# A nanobody against a Klebsiella alpha-L-rhamnosidase family protein

On a surface made largely of beta strands, greasy side chains can lie right beside charged ones. A binder has to cover the former without stranding the latter away from water or a partner. That is the problem here, on a Klebsiella protein of the alpha-L-rhamnosidase family, of which this sequence may be one domain. All structures and binding outcomes below are computed, not measured.

Target: MLSINYQTENIIVDHLPIMVCWSTNYPQKSFSIKVYKGAELVSLIAREGNNTIVTLDAISLQSFTSYTIEVLTHGDNGENNVFKNSFYDQ

Starting nanobody: QVQLQESGGGLVQAGGSLRLSCAASGSSFSLYDMGWYRQAPGKQRELVAVIEGSSIEYADSVKGRFTISRDNAKNTVYLQMDSLRPEDTAVYYCNAETRGDYRELYWGQGTQVTVSS

Co-folded model of the target and the binder:
Amino acid sequence: MLSINYQTENIIVDHLPIMVCWSTNYPQKSFSIKVYKGAELVSLIAREGNNTIVTLDAISLQSFTSYTIEVLTHGDNGENNVFKNSFYDQ
Amino acid sequence: QVQLQESGGGLVQAGGSLRLSCAASGSSFSLYDMGWYRQAPGKQRELVAVIEGSSIEYADSVKGRFTISRDNAKNTVYLQMDSLRPEDTAVYYCNAETRGDYRELYWGQGTQVTVSS
Repeated sequence: MLSINYQTENIIVDHLPIMVCWSTNYPQKSFSIKVYKGAELVSLIAREGNNTIVTLDAISLQSFTSYTIEVLTHGDNGENNVFKNSFYDQ
Repeated sequence: QVQLQESGGGLVQAGGSLRLSCAASGSSFSLYDMGWYRQAPGKQRELVAVIEGSSIEYADSVKGRFTISRDNAKNTVYLQMDSLRPEDTAVYYCNAETRGDYRELYWGQGTQVTVSS
């Protein structure tokens, strides 16, 4: 199981599922996970909730392709973070 | 900073259609990514549709029935809702998100959609 953390770069992914993990320094109200191929959004999860671990198992990835993943979190008092990383599907 | 106002909600019978509008006031509308979310009573707010540049994504539950579009000249984003079902009953919220490394997120006040059987 591969985990993507906002502090790790240049991740190589061999297979699904991908576990996405993050942390916040405020009570999280909502999150979204966006996967991009270049500038093209190719997958989106968005929910209210305090989840900080999400498994991506239903996205369609092309082999030998780099993707950008962003985790966006929001709290009640205007708090937000954007966590970015890249991965390569081998 | 942007302020968002939804309109177009109401009561409609199953199988009917509604078009929601979200008017933005403030600067630089064309720089925002825009979306529609909904919240049914007792449920979490969930994504309905998002438009980011030329990319569009829909929740699986609305694909083929709902269409998001935007008109930058009118500072407005739309949600065309066809083949409505009672399960689509919710408060619908427009949102705007800035691009870049720091993301600001703005919400409208919501518009009620009620689909009767």

Numbering runs sequentially along each chain, not by an antibody scheme. Every replacement is in the binder, and each variant is built on and compared with the reference, the best design so far. The first reference is the starting nanobody, which has no dependable modelled position on the target.

## The CDR3 and CDR2 loops

Would replacing Leu105 with Ile hurt binding? This CDR3 leucine has no established contacts.

Prediction: Yes, it hurts. The binder remains unsettled, so no contact explains the cost of moving the side chain's branch nearer the backbone.

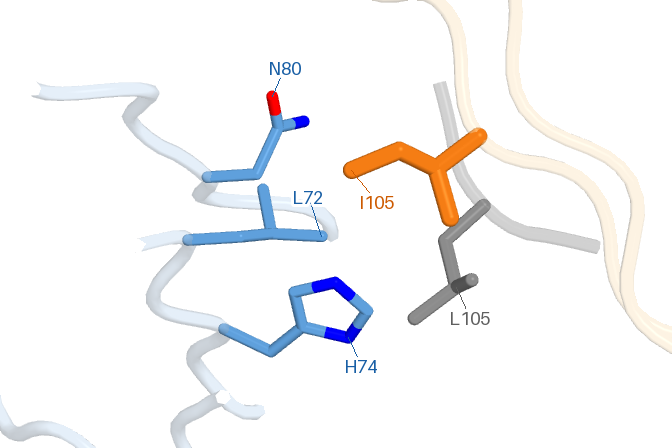
Leu105 to Ile near the target's Leu72, His74 and Asn80, with the old side chain gray, the new one orange and target residues blue. The close-ups each come from a single predicted structure, whose polar contacts are dashed; some don't hold up in repeat predictions, and the text doesn't count them.

Does a variant with Ser55 to Gly in CDR2 and Asp101 to Glu in CDR3 retain less affinity than the reference? Neither original residue has a known partner.

Prediction: Yes, it retains less. One replacement removes a hydroxyl and the other lengthens an acid, but their effects cannot be separated, and no reliable pose emerges.

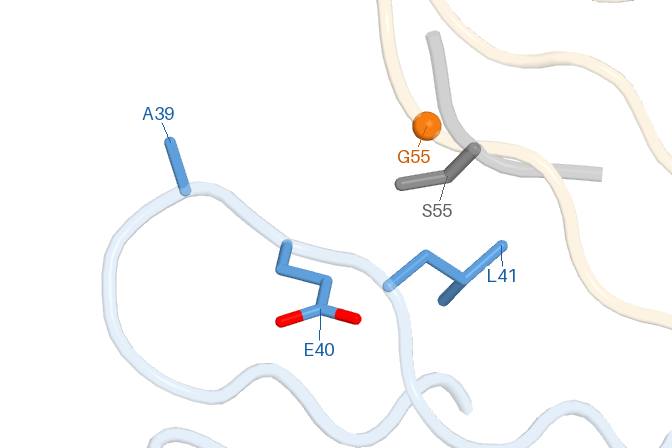
Ser55 to Gly, with the target's Ala39, Glu40 and Leu41.

How does Arg103 to Tyr affect binding? The contacts of this CDR3 arginine are undefined in the reference.

Prediction: Binding is impaired. An aromatic ring in place of the positive charge leaves the placement uncertain and the cause unclear.

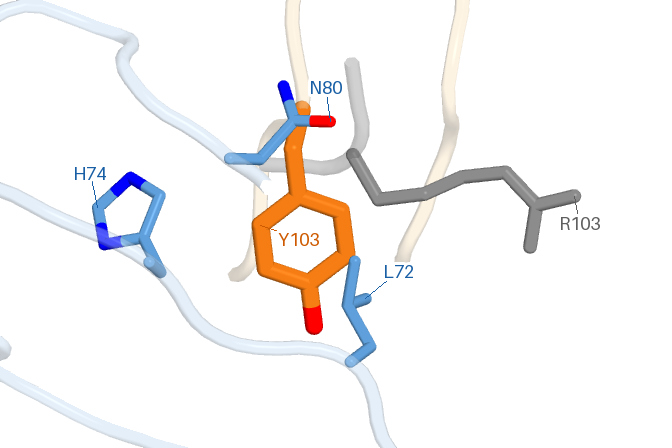
Arg103 to Tyr near the target's Leu72, His74 and Asn80, with the old binder laid onto the new pose.

True or false: Asp101 to Leu, at a CDR3 position with no assignable contacts, would boost affinity?

Prediction: False; affinity goes down. Leucine has a similar shape without the charge, but there is no trustworthy complex to show why that matters.

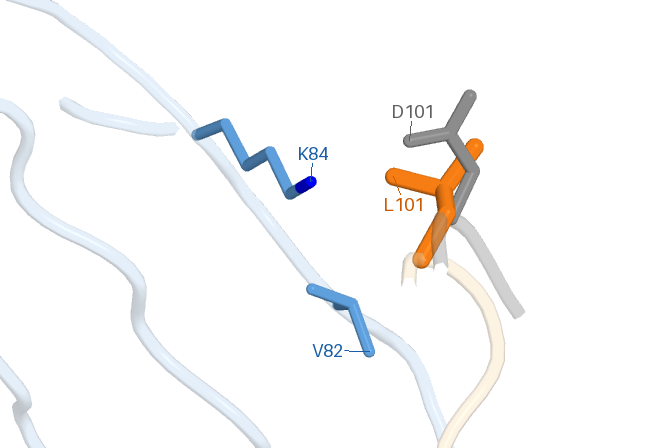
Asp101 to Leu, with the target's Val82 and Lys84.

## CDR3 positions 101 to 104

Can a variant with Glu104 to Asp out-bind the reference? The glutamate has no defined partner.

Prediction: Yes, it can, and it becomes the reference. The binder now takes up a credible pose, with Asp104 hydrogen-bonded to the target's Asn80. Aspartate keeps the charge on a shorter, less flexible arm, which may place it better for that bond.

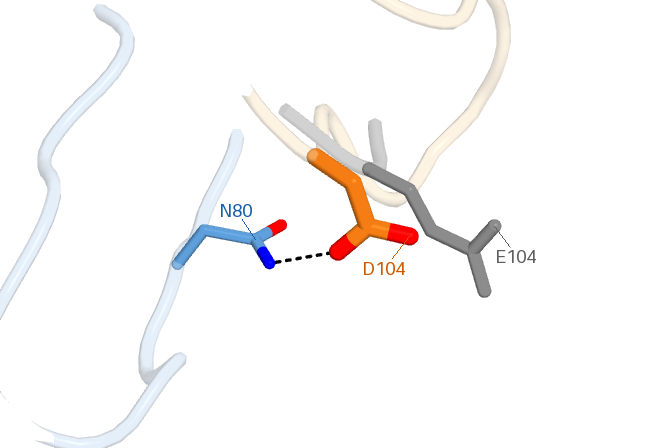
Glu104 to Asp, with the target's Asn80.

Does Tyr102 to Leu make a better or a worse binder? The tyrosine only grazes the target's Asn80.

Prediction: A worse binder, and its pose is no longer dependable. So light a contact does little to explain the loss.

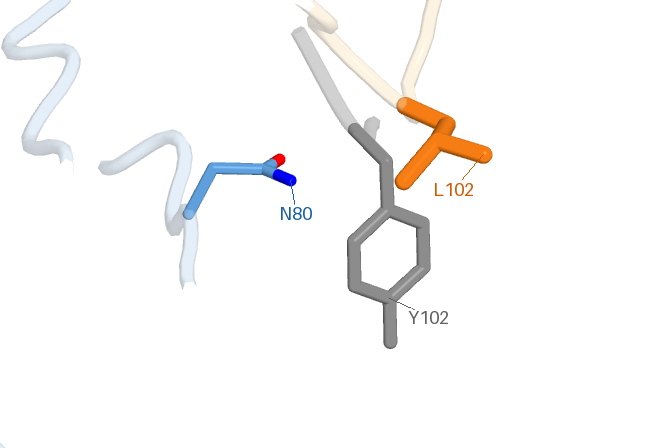
Tyr102 to Leu, with the target's Asn80.

Would Asp101 to Phe hurt binding? In the current reference, the aspartate forms a salt bridge with the target's Lys84.

Prediction: Yes, it hurts badly, and the binder's placement becomes uncertain. Phenylalanine cannot pair with the lysine's charge and needs much more room, either of which could account for the drop.

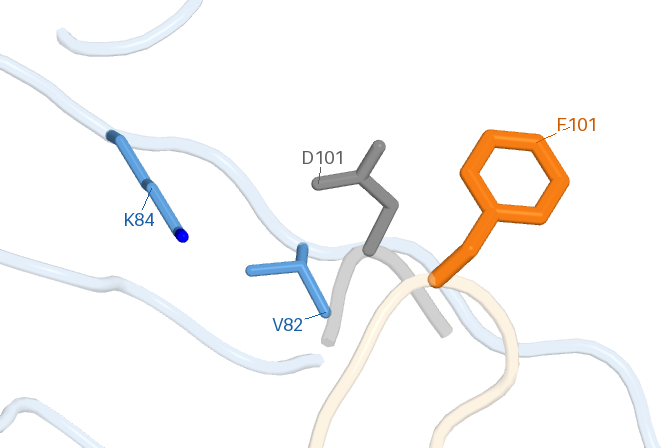
Asp101 to Phe, with the target's Val82 and Lys84.

Does combining Tyr102 to Thr with Arg103 to Tyr leave less affinity? Tyr102 brushes the target's Asn80. Arg103 forms a salt bridge with the target's Glu70, lies against its Leu72 and Val82, and makes backbone hydrogen bonds with its His74 and Asn80. It also sits near the like charges of the target's Lys34 and Lys84.

Prediction: Yes, far less remains, with no reliable pose. Losing the well-connected arginine is the likelier cause, though this pair cannot establish that.

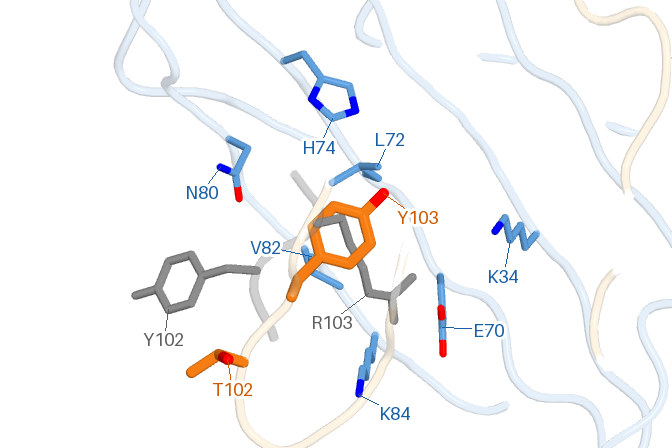
Arg103 to Tyr and Tyr102 to Thr, with target residues including Glu70, Leu72, Asn80 and Val82.

What does Arg103 to Tyr do alone, now that Asp104 is present? The arginine again starts out paired with the target's Glu70 and resting on its Leu72 and Val82.

Prediction: Binding is severely impaired and the pose dissolves, so this replacement is damaging without any change at 102. Arginine offers a slender stalk for nonpolar packing and a positive tip for the acid. Tyrosine probably cannot do both jobs.

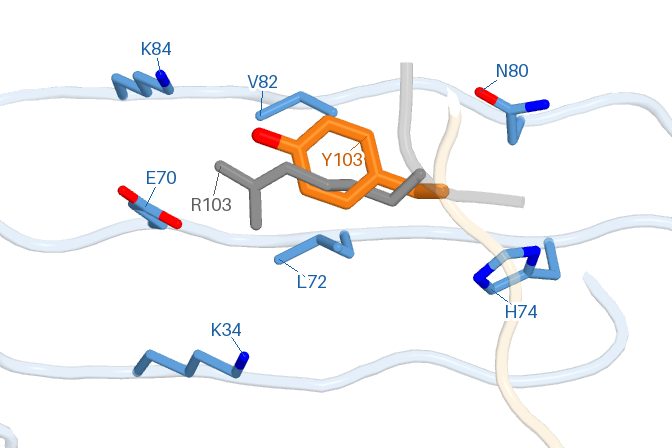
Arg103 to Tyr, with target residues including Lys34, Glu70, Leu72, Val82 and Lys84.

## The flanks of CDR3, and position 57 in CDR2

True or false: Glu97 to Arg with Leu105 to Asn would boost affinity? Glu97 forms a salt bridge with the target's Lys34, and Leu105 leans on the target's His74.

Prediction: False; affinity falls steeply, and no convincing pose remains. Arginine would face a like charge, while asparagine offers the histidine ring less nonpolar surface. Either could be responsible.

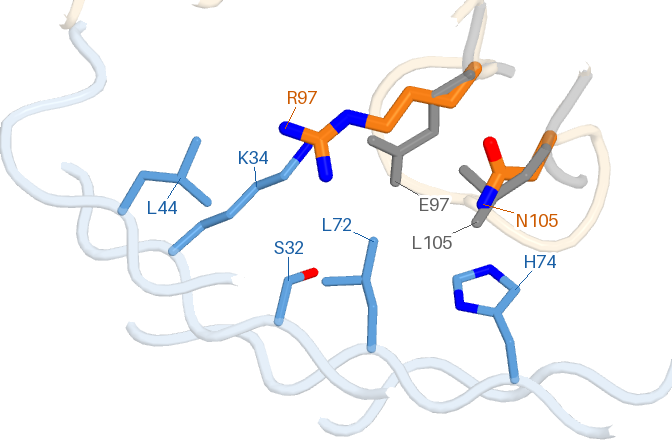
Glu97 to Arg and Leu105 to Asn, with the variant laid onto the earlier design's pose and target residues including Lys34 and His74.

Can Glu57 to Asp with Leu105 to Asn out-bind the reference? Glu57, in CDR2, lies against the target's Leu41 and Val42, and Leu105 against its His74.

Prediction: No, it falls far short and has no settled position. Both replacements reduce the hydrocarbon available for packing. Asn105 is shared with the previous variant, which makes it a suspect, but it is never tested alone.

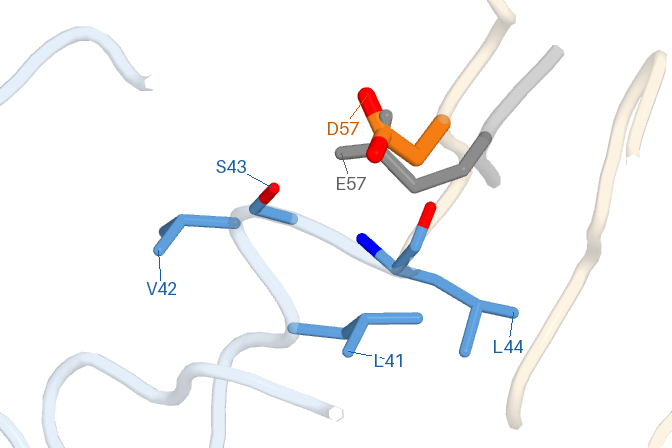
Glu57 to Asp, with the target's Leu41, Val42, Ser43 and Leu44.

Do Asp101 to Leu and Leu105 to Lys together make a better or a worse binder? The original residues meet the target's Lys84 through a salt bridge and its His74 through packing, respectively.

Prediction: A much worse binder, with no dependable placement. The pair removes a charge partner at one spot and brings charge to a packing contact at another, and both may contribute.

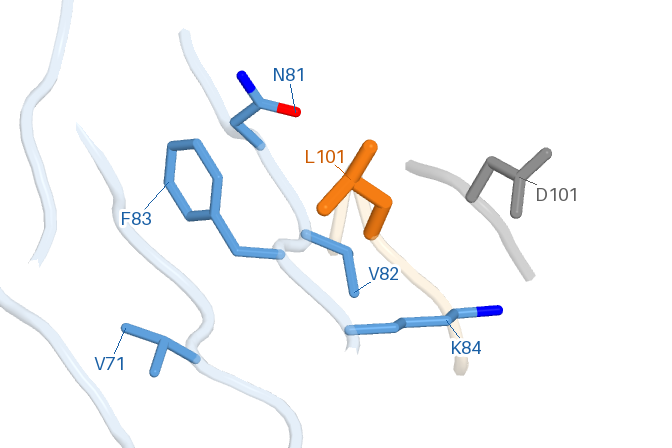
Asp101 to Leu, with the variant laid onto the earlier design's pose and target residues including Val82, Phe83 and Lys84.

## CDR2 and the middle of CDR3

Would Val50 to Phe hurt binding? This CDR2 valine rests against the target's Leu44.

Prediction: No, it should help greatly, and this variant becomes the reference, carrying Phe50 and Asp104. The phenylalanine meets the same leucine. Its broad ring probably covers that greasy side chain more fully than valine can.

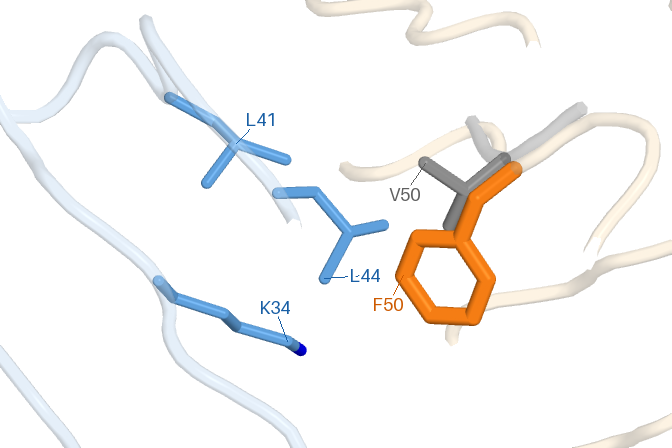
Val50 to Phe, with the target's Lys34, Leu41 and Leu44.

Does the Arg103 to Leu variant retain less affinity than this reference? The arginine still pairs with the target's Glu70 and lies across its Leu72 and Val82, close to two target lysines.

Prediction: Yes, it retains far less, and the pose is lost. Leucine could supply nonpolar contact and would end the repulsion from the lysines, but that apparently cannot make up for arginine's reach and salt bridge.

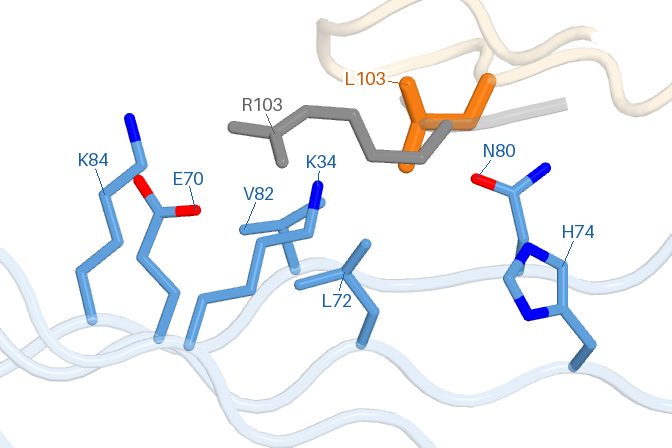
Arg103 to Leu, with the variant laid onto the earlier design's pose and target residues including Glu70, Leu72 and Val82.

How would you characterise Ser55 to Arg with Glu57 to Leu? Ser55 touches the target's Leu41 and hydrogen-bonds to its backbone. Glu57 now lies along the target's Leu41, Ser43 and Leu44.

Prediction: Binding is impaired, although a pose survives. Leu57 keeps the same neighbours, while Arg55 bonds instead to the backbone of the target's Ala39 and rests on that residue and Glu40. Giving up the short link to the target's Leu41 may be the cost, but neither replacement is isolated.

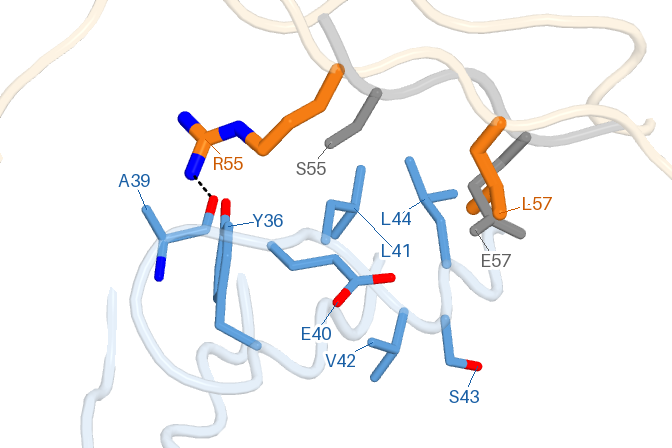
Glu57 to Leu and Ser55 to Arg, with target residues including Ala39, Glu40, Leu41, Ser43 and Leu44.

True or false: Arg103 to Ser would boost affinity? The arginine holds its salt bridge to the target's Glu70, along with its packing and backbone bonds.

Prediction: False; affinity drops sharply, and the binder cannot be placed reliably. Serine is likely too short for either the acid or the nonpolar patch. Backbone bonds remain chemically possible with serine, leucine or tyrosine, which suggests that the arginine side chain is what holds this stretch in place.

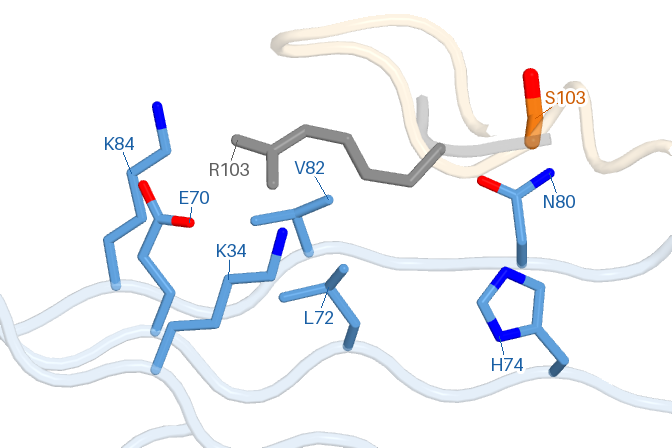
Arg103 to Ser, with the variant laid onto the earlier design's pose and target residues including Glu70, Leu72 and Val82.

Can Glu57 to Val with Tyr102 to Leu out-bind the reference? Glu57 contacts the target's Leu41, Ser43 and Leu44, and Tyr102 now sits against its Asn80.

Prediction: Yes, it can, and both replacements are kept. Val57 nestles against the target's Leu41, Val42 and Leu44, while Leu102 maintains the contact with its Asn80. A compact, uncharged side chain plausibly suits that greasy patch. Leu102 alone was unfavorable in an earlier reference, which points toward Val57, but the background has changed and the credit stays uncertain.

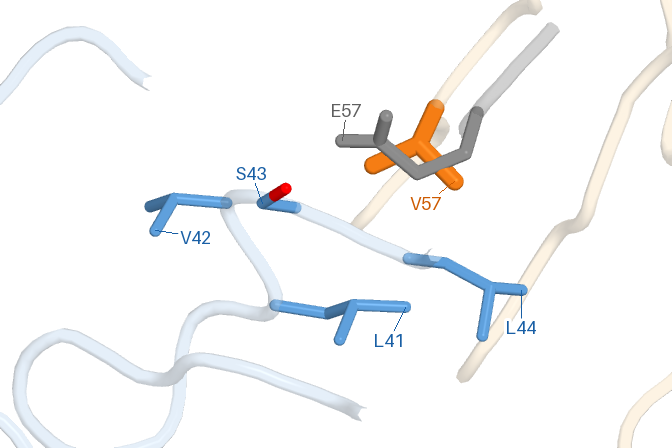
Glu57 to Val, with the target's Leu41, Val42, Ser43 and Leu44.

## The whole interface

The best design carries Val50 to Phe, Glu57 to Val, Tyr102 to Leu and Glu104 to Asp. It is predicted to bind far better than the start, with moderate confidence in the modelled interface.

Final nanobody: QVQLQESGGGLVQAGGSLRLSCAASGSSFSLYDMGWYRQAPGKQRELVAFIEGSSIVYADSVKGRFTISRDNAKNTVYLQMDSLRPEDTAVYYCNAETRGDLRDLYWGQGTQVTVSS

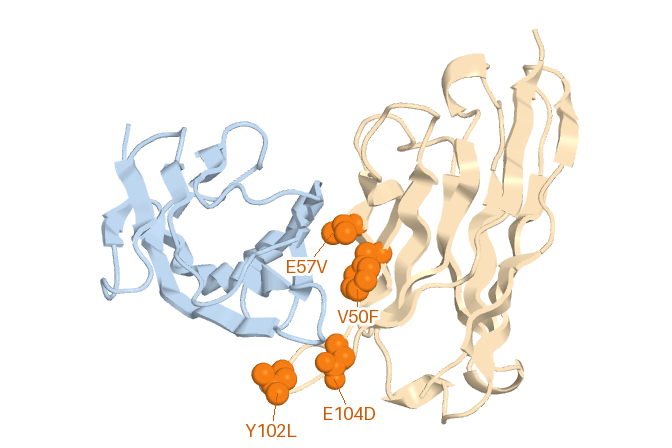
The final complex, with the target pale blue, the binder pale orange and side chains that differ from the start as orange spheres.

What does this target want from a binder?

The predictions favor nonpolar cover for the target's Leu41, Val42 and Leu44, supplied by an aromatic Phe50 and, less certainly, a compact Val57, with Leu47 alongside. Nearby, the binder's small Ser55 bonds to the target backbone. In CDR3 they favor a long, positive Arg103 spanning the target's Leu72, Val82 and Glu70, a short acid at 104 for its Asn80, and leucine at 105 against its His74. The preference at 102 is unresolved.

Charge pairs complete the modelled interface. The binder's Glu52 and Glu97 meet the target's Lys34, and its framework Arg45 meets the target's Glu48, though none is tested alone. Asp101 has no salt bridge in the final model, yet every variant replacing it is predicted to bind less well.

Above all, the predictions argue against replacing Arg103. They also disfavor greasy residues at 101 and, on evidence from paired replacements only, polar residues at 105 and arginine at 55 or 97.